# Tuning a minibinder against a glycoside hydrolase family 13 domain protein

The target is a glycoside hydrolase family 13 N-terminal domain-containing protein from Thermodesulfobacteriota.

Target sequence: MKFLLPLLGGLLLLAGCSTHSHGLHNGVVTLYLDVPAGRQVSLACSRDGFVPHPARREHGRWAVSLPADGPFRYFYLVDGAVYVPPCRLREKDDFGADNCVFDPGL

Starting minibinder: GMSLEELKEKGREILERAKEALKRGDFDEMFRLLEEFREVFDQIIEIKEKDPNMTDEELKIIKRQLPVFLLKLVSQ

Co-folded model of the target and the binder:
């Protein structure tokens, strides 16, 4: 039964991938970050010039909800430091630093 | 005068040098480079103020980003 071991190994790799995700519901995107409780977590996004917005704790994850009516760039602040998670879509700003991208058309 | 693209490239180079100065603890050089960056950013804002497609609200949002670029620098 050699085929079960490679398949199981492949499944474990997929299951261990993401510290960041999002969900869509009724025109609202909720961004999730898998960082331990007790940290100071905020989201900053391009819609208002990256003003920090505190994240809420929800089911063992950090969460921030935004209108999903257009694309935006974002990053997190974790204990006052910029954190750019391994998001699927990324873009450099004008000065070469990375942002995550949310695009509702993708 | 420098073009918008030339100013962006200069700003990127200044921030890279300021990051290197920070890593080695050369705070005098880091602060000098951050002042140079602020001067470049002000020139970018002057160009954007002349753009007929730029609204006052958009310009306010862009101006707010100066401390964000500095925070990204120190958050290595």
């Amino acid at each position: 039964m050699k085929f079960l071991l490679p398949l199981l190994g492949g499944l474990l790799l997929l299951a261990g991938c993401s510290t960041h995700s999002h969900g869509l519901h009724n025109g609202v995107v909720t961004l999730y970050l898998d960082v331990p409780a007790g940290r100071q977590v905020s989201l900053a996004c391009s819609r208002d010039g990256f003003v920090p917005h505190p994240a809420r704790r929800e089911h063992g994850r950090w969460a921030v909800s935004l209108p999903a009516d257009g694309p935006f760039r974002y990053f997190y602040l974790v204990d006052g430091a910029v954190y750019v998670p391994p998001c699927r879509l990324r873009e450099k700003d004008d000065f070469g630093a990375d942002n995550c991208v949310f695009d509702p058309g993708l | 005068g420098m073009s918008l693209e030339e100013l962006k490239e200069k700003g990127r180079e200044i921030l890279e040098r300021a990051k290197e100065a920070l890593k080695r603890g050369d705070f005098d050089e880091m602060f000098r480079l951050l002042e140079e960056f602020r001067e470049v950013f002000d020139q970018i804002i002057e160009i954007k103020e002349k753009d007929p497609n730029m609204t006052d609200e958009e310009l306010k949002i862009i101006k707010r980003q100066l401390p964000v670029f500095l925070l990204k620098l120190v958050s290595q």

All structures and binding outcomes here are computational predictions, not laboratory measurements.

## 1. What does I61H do in the binder's third helix?

Result: Predicted affinity is lower, so the starting design remains the incumbent, the best so far. Histidine rests against target D48 just as isoleucine does, which leaves the drop unexplained.

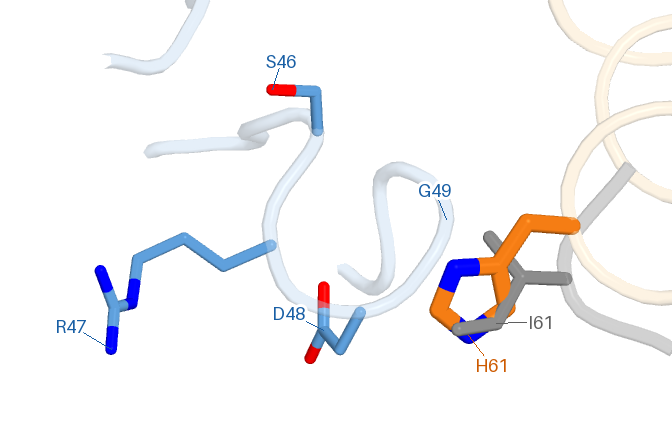
I61H near target D48 and G49, with the old side chain gray, the new one orange and target residues blue. Throughout, dashed lines are the polar contacts of just the one model drawn; some don't hold up in repeat predictions, and the text doesn't count them.

## 2. How does G11Y fare in the first helix?

Result: The change is predicted to weaken binding sharply. Glycine only grazes target F95, and with tyrosine the binder cannot be placed reliably. The added ring may crowd F95.

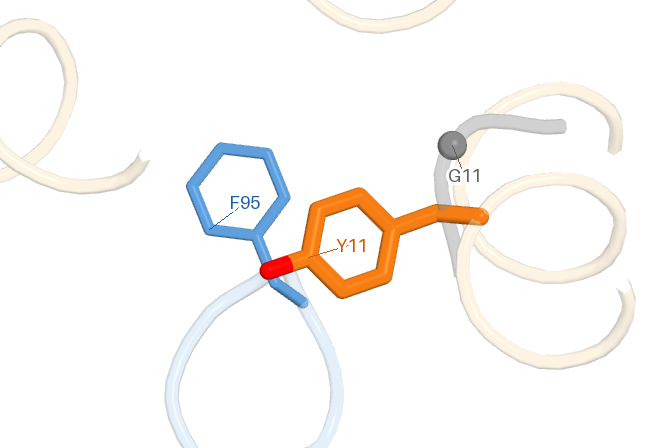
G11Y beside target F95.

## 3. What about F41W in the second helix?

Result: This is predicted to strengthen binding and joins the incumbent. Phenylalanine makes no consistent target contact, whereas tryptophan meets target F95. Its larger ring system probably bridges a gap and buries more hydrophobic surface.

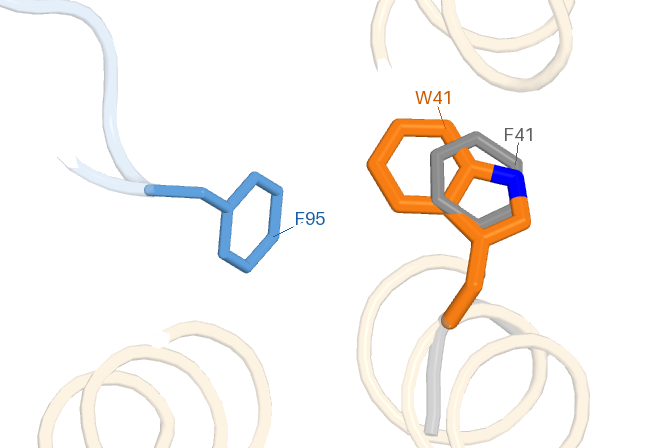
F41W beside target F95.

## 4. What does K8L+Q65Y do across the first and third helices?

Result: Predicted affinity is much lower. Leucine touches target D94 and F95 but gives up lysine's salt bridge to D94. Tyrosine keeps glutamine's contact with target F50 and adds G49, while binder I44 loses target F95. Either change could be responsible.

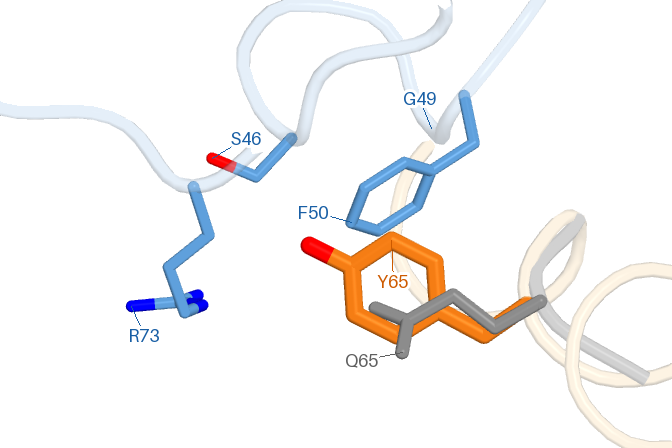
Q65Y with target S46, G49, F50 and R73.

## 5. How does L15E+F69P fare in those same helices?

Result: The pair is predicted to diminish binding greatly. Both original residues lie against target F95, with binder F69 also touching target D93, but the variant has no dependable binding geometry. Burying a charge and interrupting a helix with proline are both plausible costs.

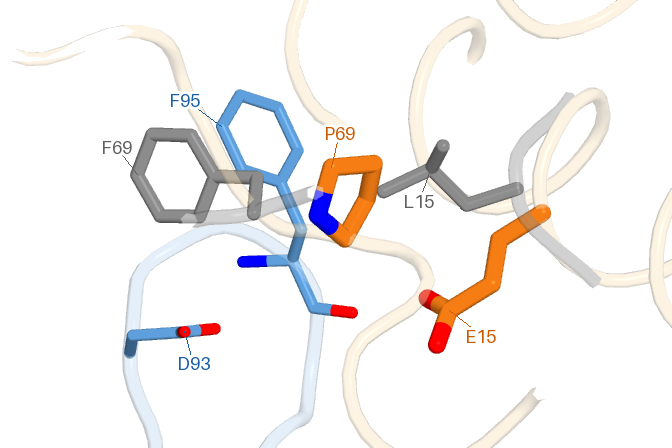
L15E+F69P laid onto the earlier design's pose, with target D93 and F95.

## 6. What happens with W41M in the second helix?

Result: Predicted affinity is far lower, so tryptophan stays. Methionine still touches target F95, though a flexible chain may cover it less well than a broad ring. Elsewhere, binder I61 gains target G49, and binder R64 loses its hydrogen bond to the backbone of target D48.

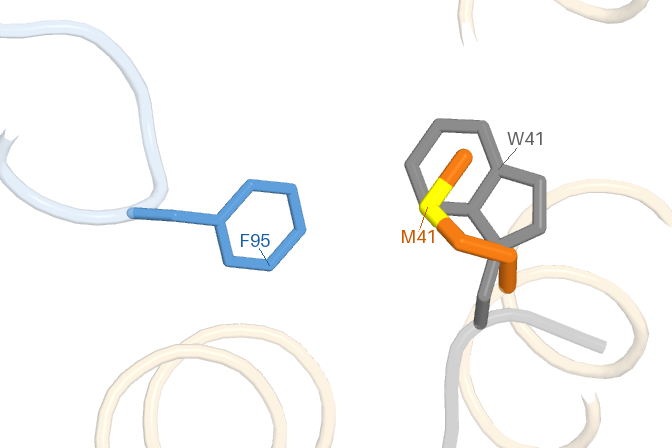
W41M beside target F95.

## 7. What does G11S do in the first helix?

Result: It is predicted to weaken binding severely, and no reliable pose emerges. With both small serine and large tyrosine faring badly, glycine's lack of a side chain seems to leave room that target F95 needs.

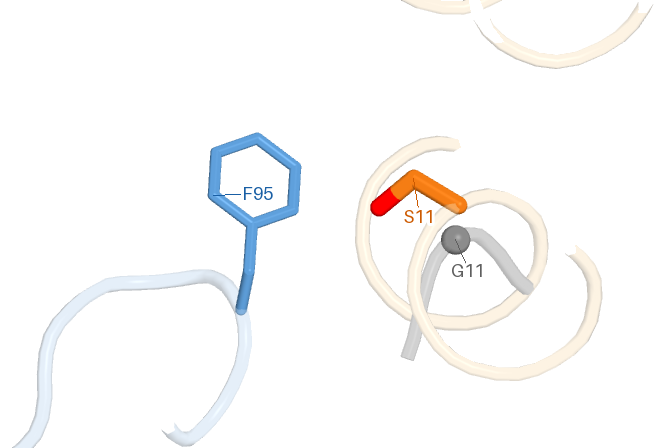
G11S beside target F95.

## 8. How does L66Y fare in the third helix?

Result: The change is predicted to boost binding and is carried forward alongside F41W. Neither leucine nor tyrosine touches the target consistently, so the contacts do not explain the gain.

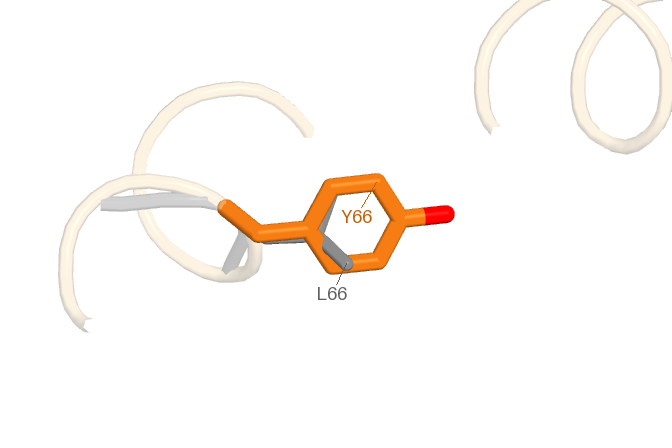
L66Y, with no target residue close enough to draw.

## 9. What about S75L, near the end of the third helix?

Result: Predicted affinity is much lower. Leucine still touches target V82 but loses serine's hydrogen bond to its backbone, along with the contact to target A81. Binder L71 also leaves V82, and binder R12 trades a backbone hydrogen bond at target D94 for contact with G96. Serine's hydroxyl probably helps secure this end of the helix.

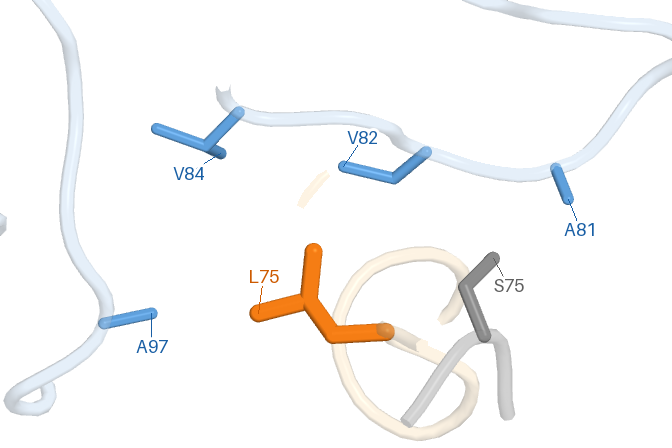
S75L with target A81, V82, V84 and A97.

## 10. What does F37V do in the second helix?

Result: It is predicted to diminish binding substantially. Valine keeps the contact with target F95, but likely covers less of it than phenylalanine does. Meanwhile, binder Q65 loses target F50 and binder R12 gains target G96.

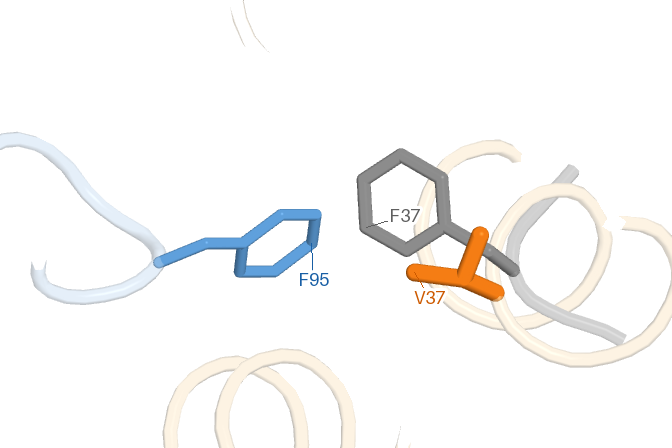
F37V beside target F95.

## 11. How does Q65I fare in the third helix?

Result: Predicted affinity is far lower. Isoleucine retains glutamine's contact with target F50 and adds G49, which binder R64 stops touching. These small differences hardly explain the drop, though the site may prefer a flexible, polar side chain.

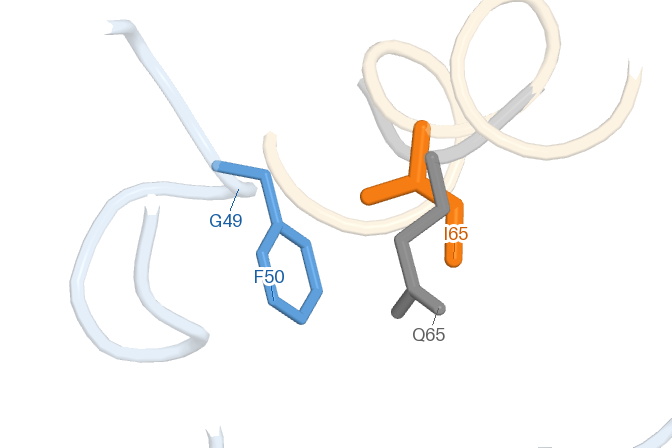
Q65I with target G49 and F50.

## 12. What happens with K72W in the third helix?

Result: This is predicted to weaken binding greatly. Tryptophan keeps target F75, V82 and A97 and adds V84 and D98, but forfeits lysine's salt bridge to D93 and hydrogen bond to N99. Binder F69 and L71 also lose target D93 and V82, respectively. Extra bulk apparently cannot replace those polar links.

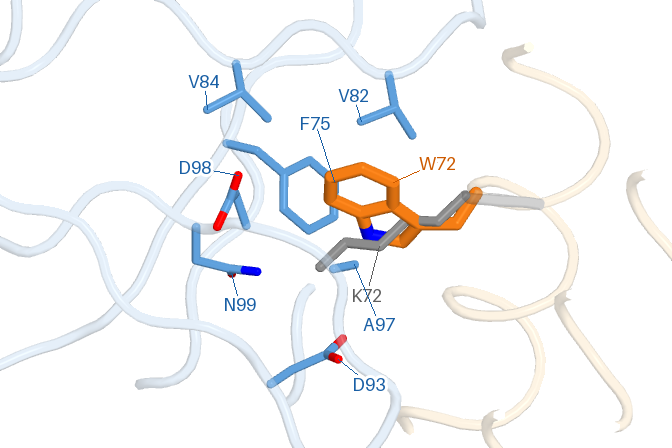
K72W among target F75, V82, D93, A97 and N99.

## 13. What does L71F do in the third helix?

Result: Predicted affinity is much lower. Leucine sits against target V82, while phenylalanine only brushes it. The larger, rigid ring may be the wrong shape for this space.

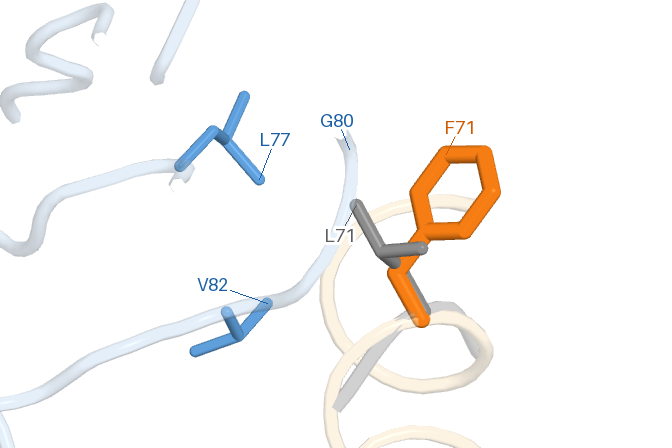
L71F with target L77, G80 and V82.

## 14. What about F37Y in the second helix?

Result: The change is predicted to diminish binding sharply. Phenylalanine lies against target F95, but tyrosine yields no trustworthy pose. The only addition is a hydroxyl, which suggests a snug, nonpolar site.

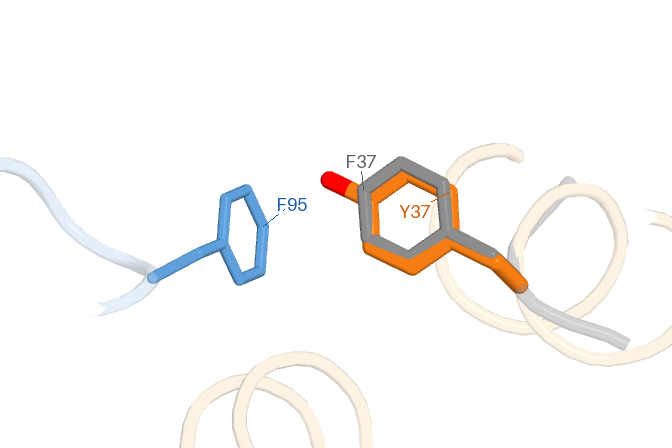
F37Y laid onto the earlier design's pose, with target F95.

## 15. How does V68A+L71V fare in the third helix?

Result: Predicted affinity is higher, and both changes enter the incumbent. Binder position 68 keeps target F50 but releases F75, while position 71 moves from target V82 to F75.

The pose shifts as well. Binder K48 gains a salt bridge to target D94, and binder I61 and Q65 reach target R73. In exchange, I61 leaves target D48, and binder R12 and R64 lose their hydrogen bonds to the target backbone. Smaller side chains may let the helix settle differently, but neither change can be credited alone.

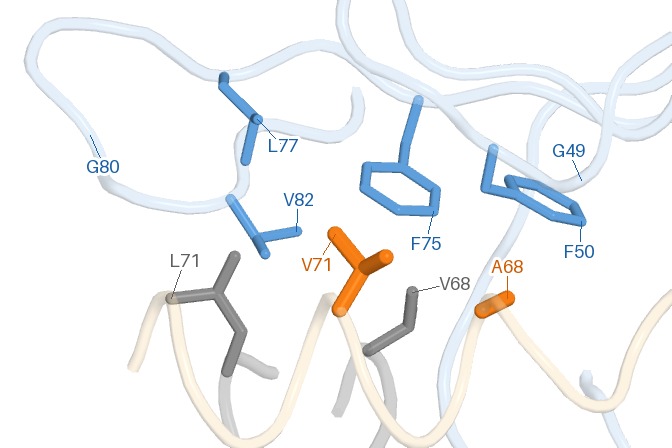
V68A+L71V with target F50, F75, L77 and V82.

## 16. What does Q65L+P67Y do in the third helix?

Result: Together they are predicted to weaken binding substantially. Leucine touches target G49 and F50 but lacks glutamine's contact with R73 and hydrogen bond to N99. Tyrosine drops proline's contact with G49.

The pose shifts, restoring the earlier contacts of binder I61 and S75 while separating binder K48 from target D94 and binder V71 from target F75. Either change could drive this.

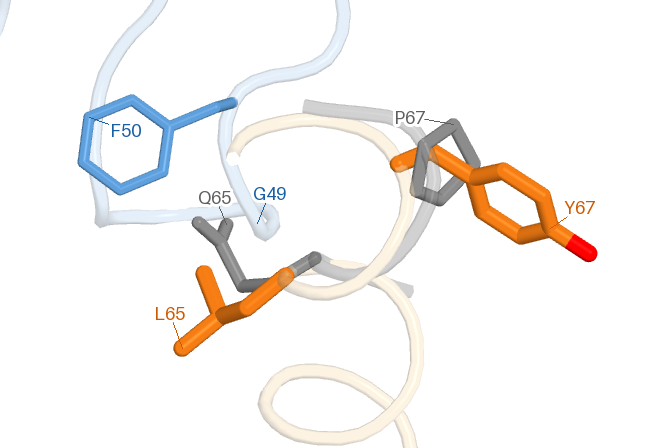
Q65L+P67Y with target G49 and F50, the old binder laid onto the new pose.

## 17. What happens with K8S in the first helix?

Result: Predicted affinity is essentially unchanged, and the incumbent keeps lysine. Serine replaces the salt bridge to target D94 with a hydrogen bond to its backbone. Binder W41 gains D94 and binder V71 gains target F50, so the new contacts may offset the loss.

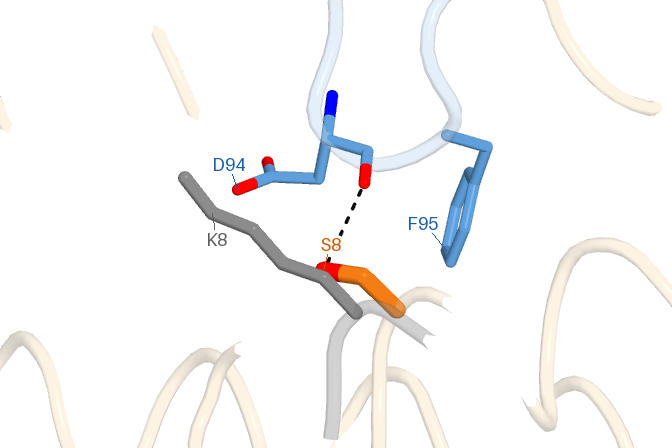
K8S with target D94 and F95.

## 18. How does Q65V+A68Y fare in the third helix?

Result: The pair is predicted to diminish binding greatly. Both original residues touch target F50, and the variant cannot be positioned with confidence. Valine cannot make glutamine's hydrogen bond to target N99, and tyrosine may crowd F50, but their effects cannot be separated.

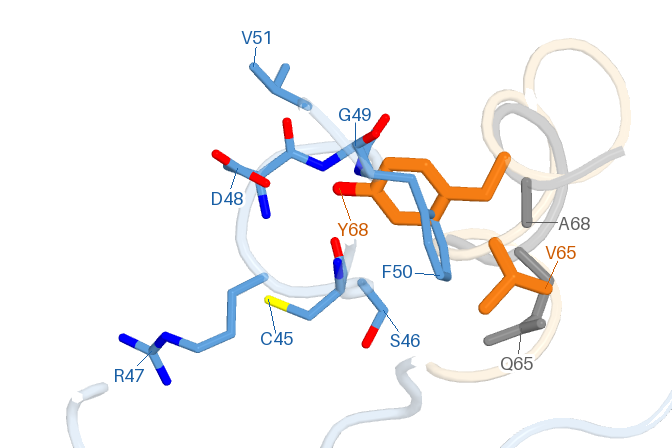
Q65V+A68Y laid onto the earlier design's pose, with target residues C45 through V51.

## What this target wants from a binder

The best design comes from trial 15 and carries F41W+L66Y+V68A+L71V. Its predicted affinity is far higher than the starting design's, and its interface is modelled with confidence.

Final sequence: GMSLEELKEKGREILERAKEALKRGDFDEMFRLLEEFREVWDQIIEIKEKDPNMTDEELKIIKRQYPAFLVKLVSQ

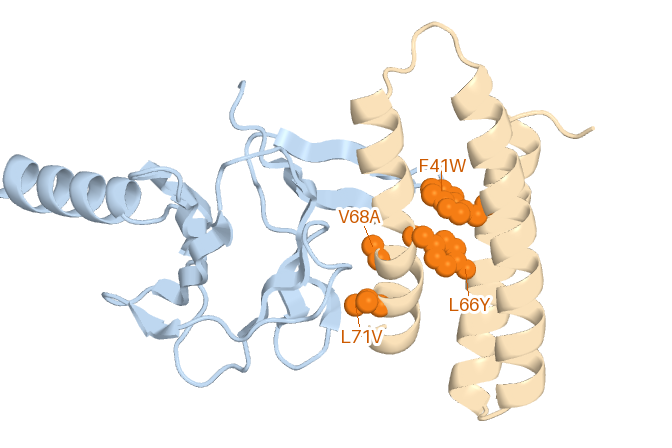
The final complex, with the target pale blue, the binder pale orange and side chains that differ from the start as orange spheres.

The predictions favor a close-fitting, largely hydrophobic pocket around the target's loop residue F95, built from binder R12, L15, F37, W41, I44 and F69. Among the residues tried, they prefer tryptophan at 41, phenylalanine at 37 and glycine at nearby 11. Binder K8 and K48 pair with the neighboring target D94, although serine serves about as well at 8.

Along the binder's third helix, the predictions favor the small pair A68 and V71 against target F50 and F75, with I61 against target P71 and R73. They also prefer long polar side chains at 65 and 72, where glutamine and lysine both hydrogen bond to target N99 in the final pose. Tyrosine is favored at 66 for reasons the contacts do not reveal.

The predictions argue against adding a side chain at binder position 11, shrinking F37 or giving it a hydroxyl, making 65 hydrophobic, and placing aromatic rings at 71 or 72. Serine also beats leucine at 75, though that comparison predates the shift in pose.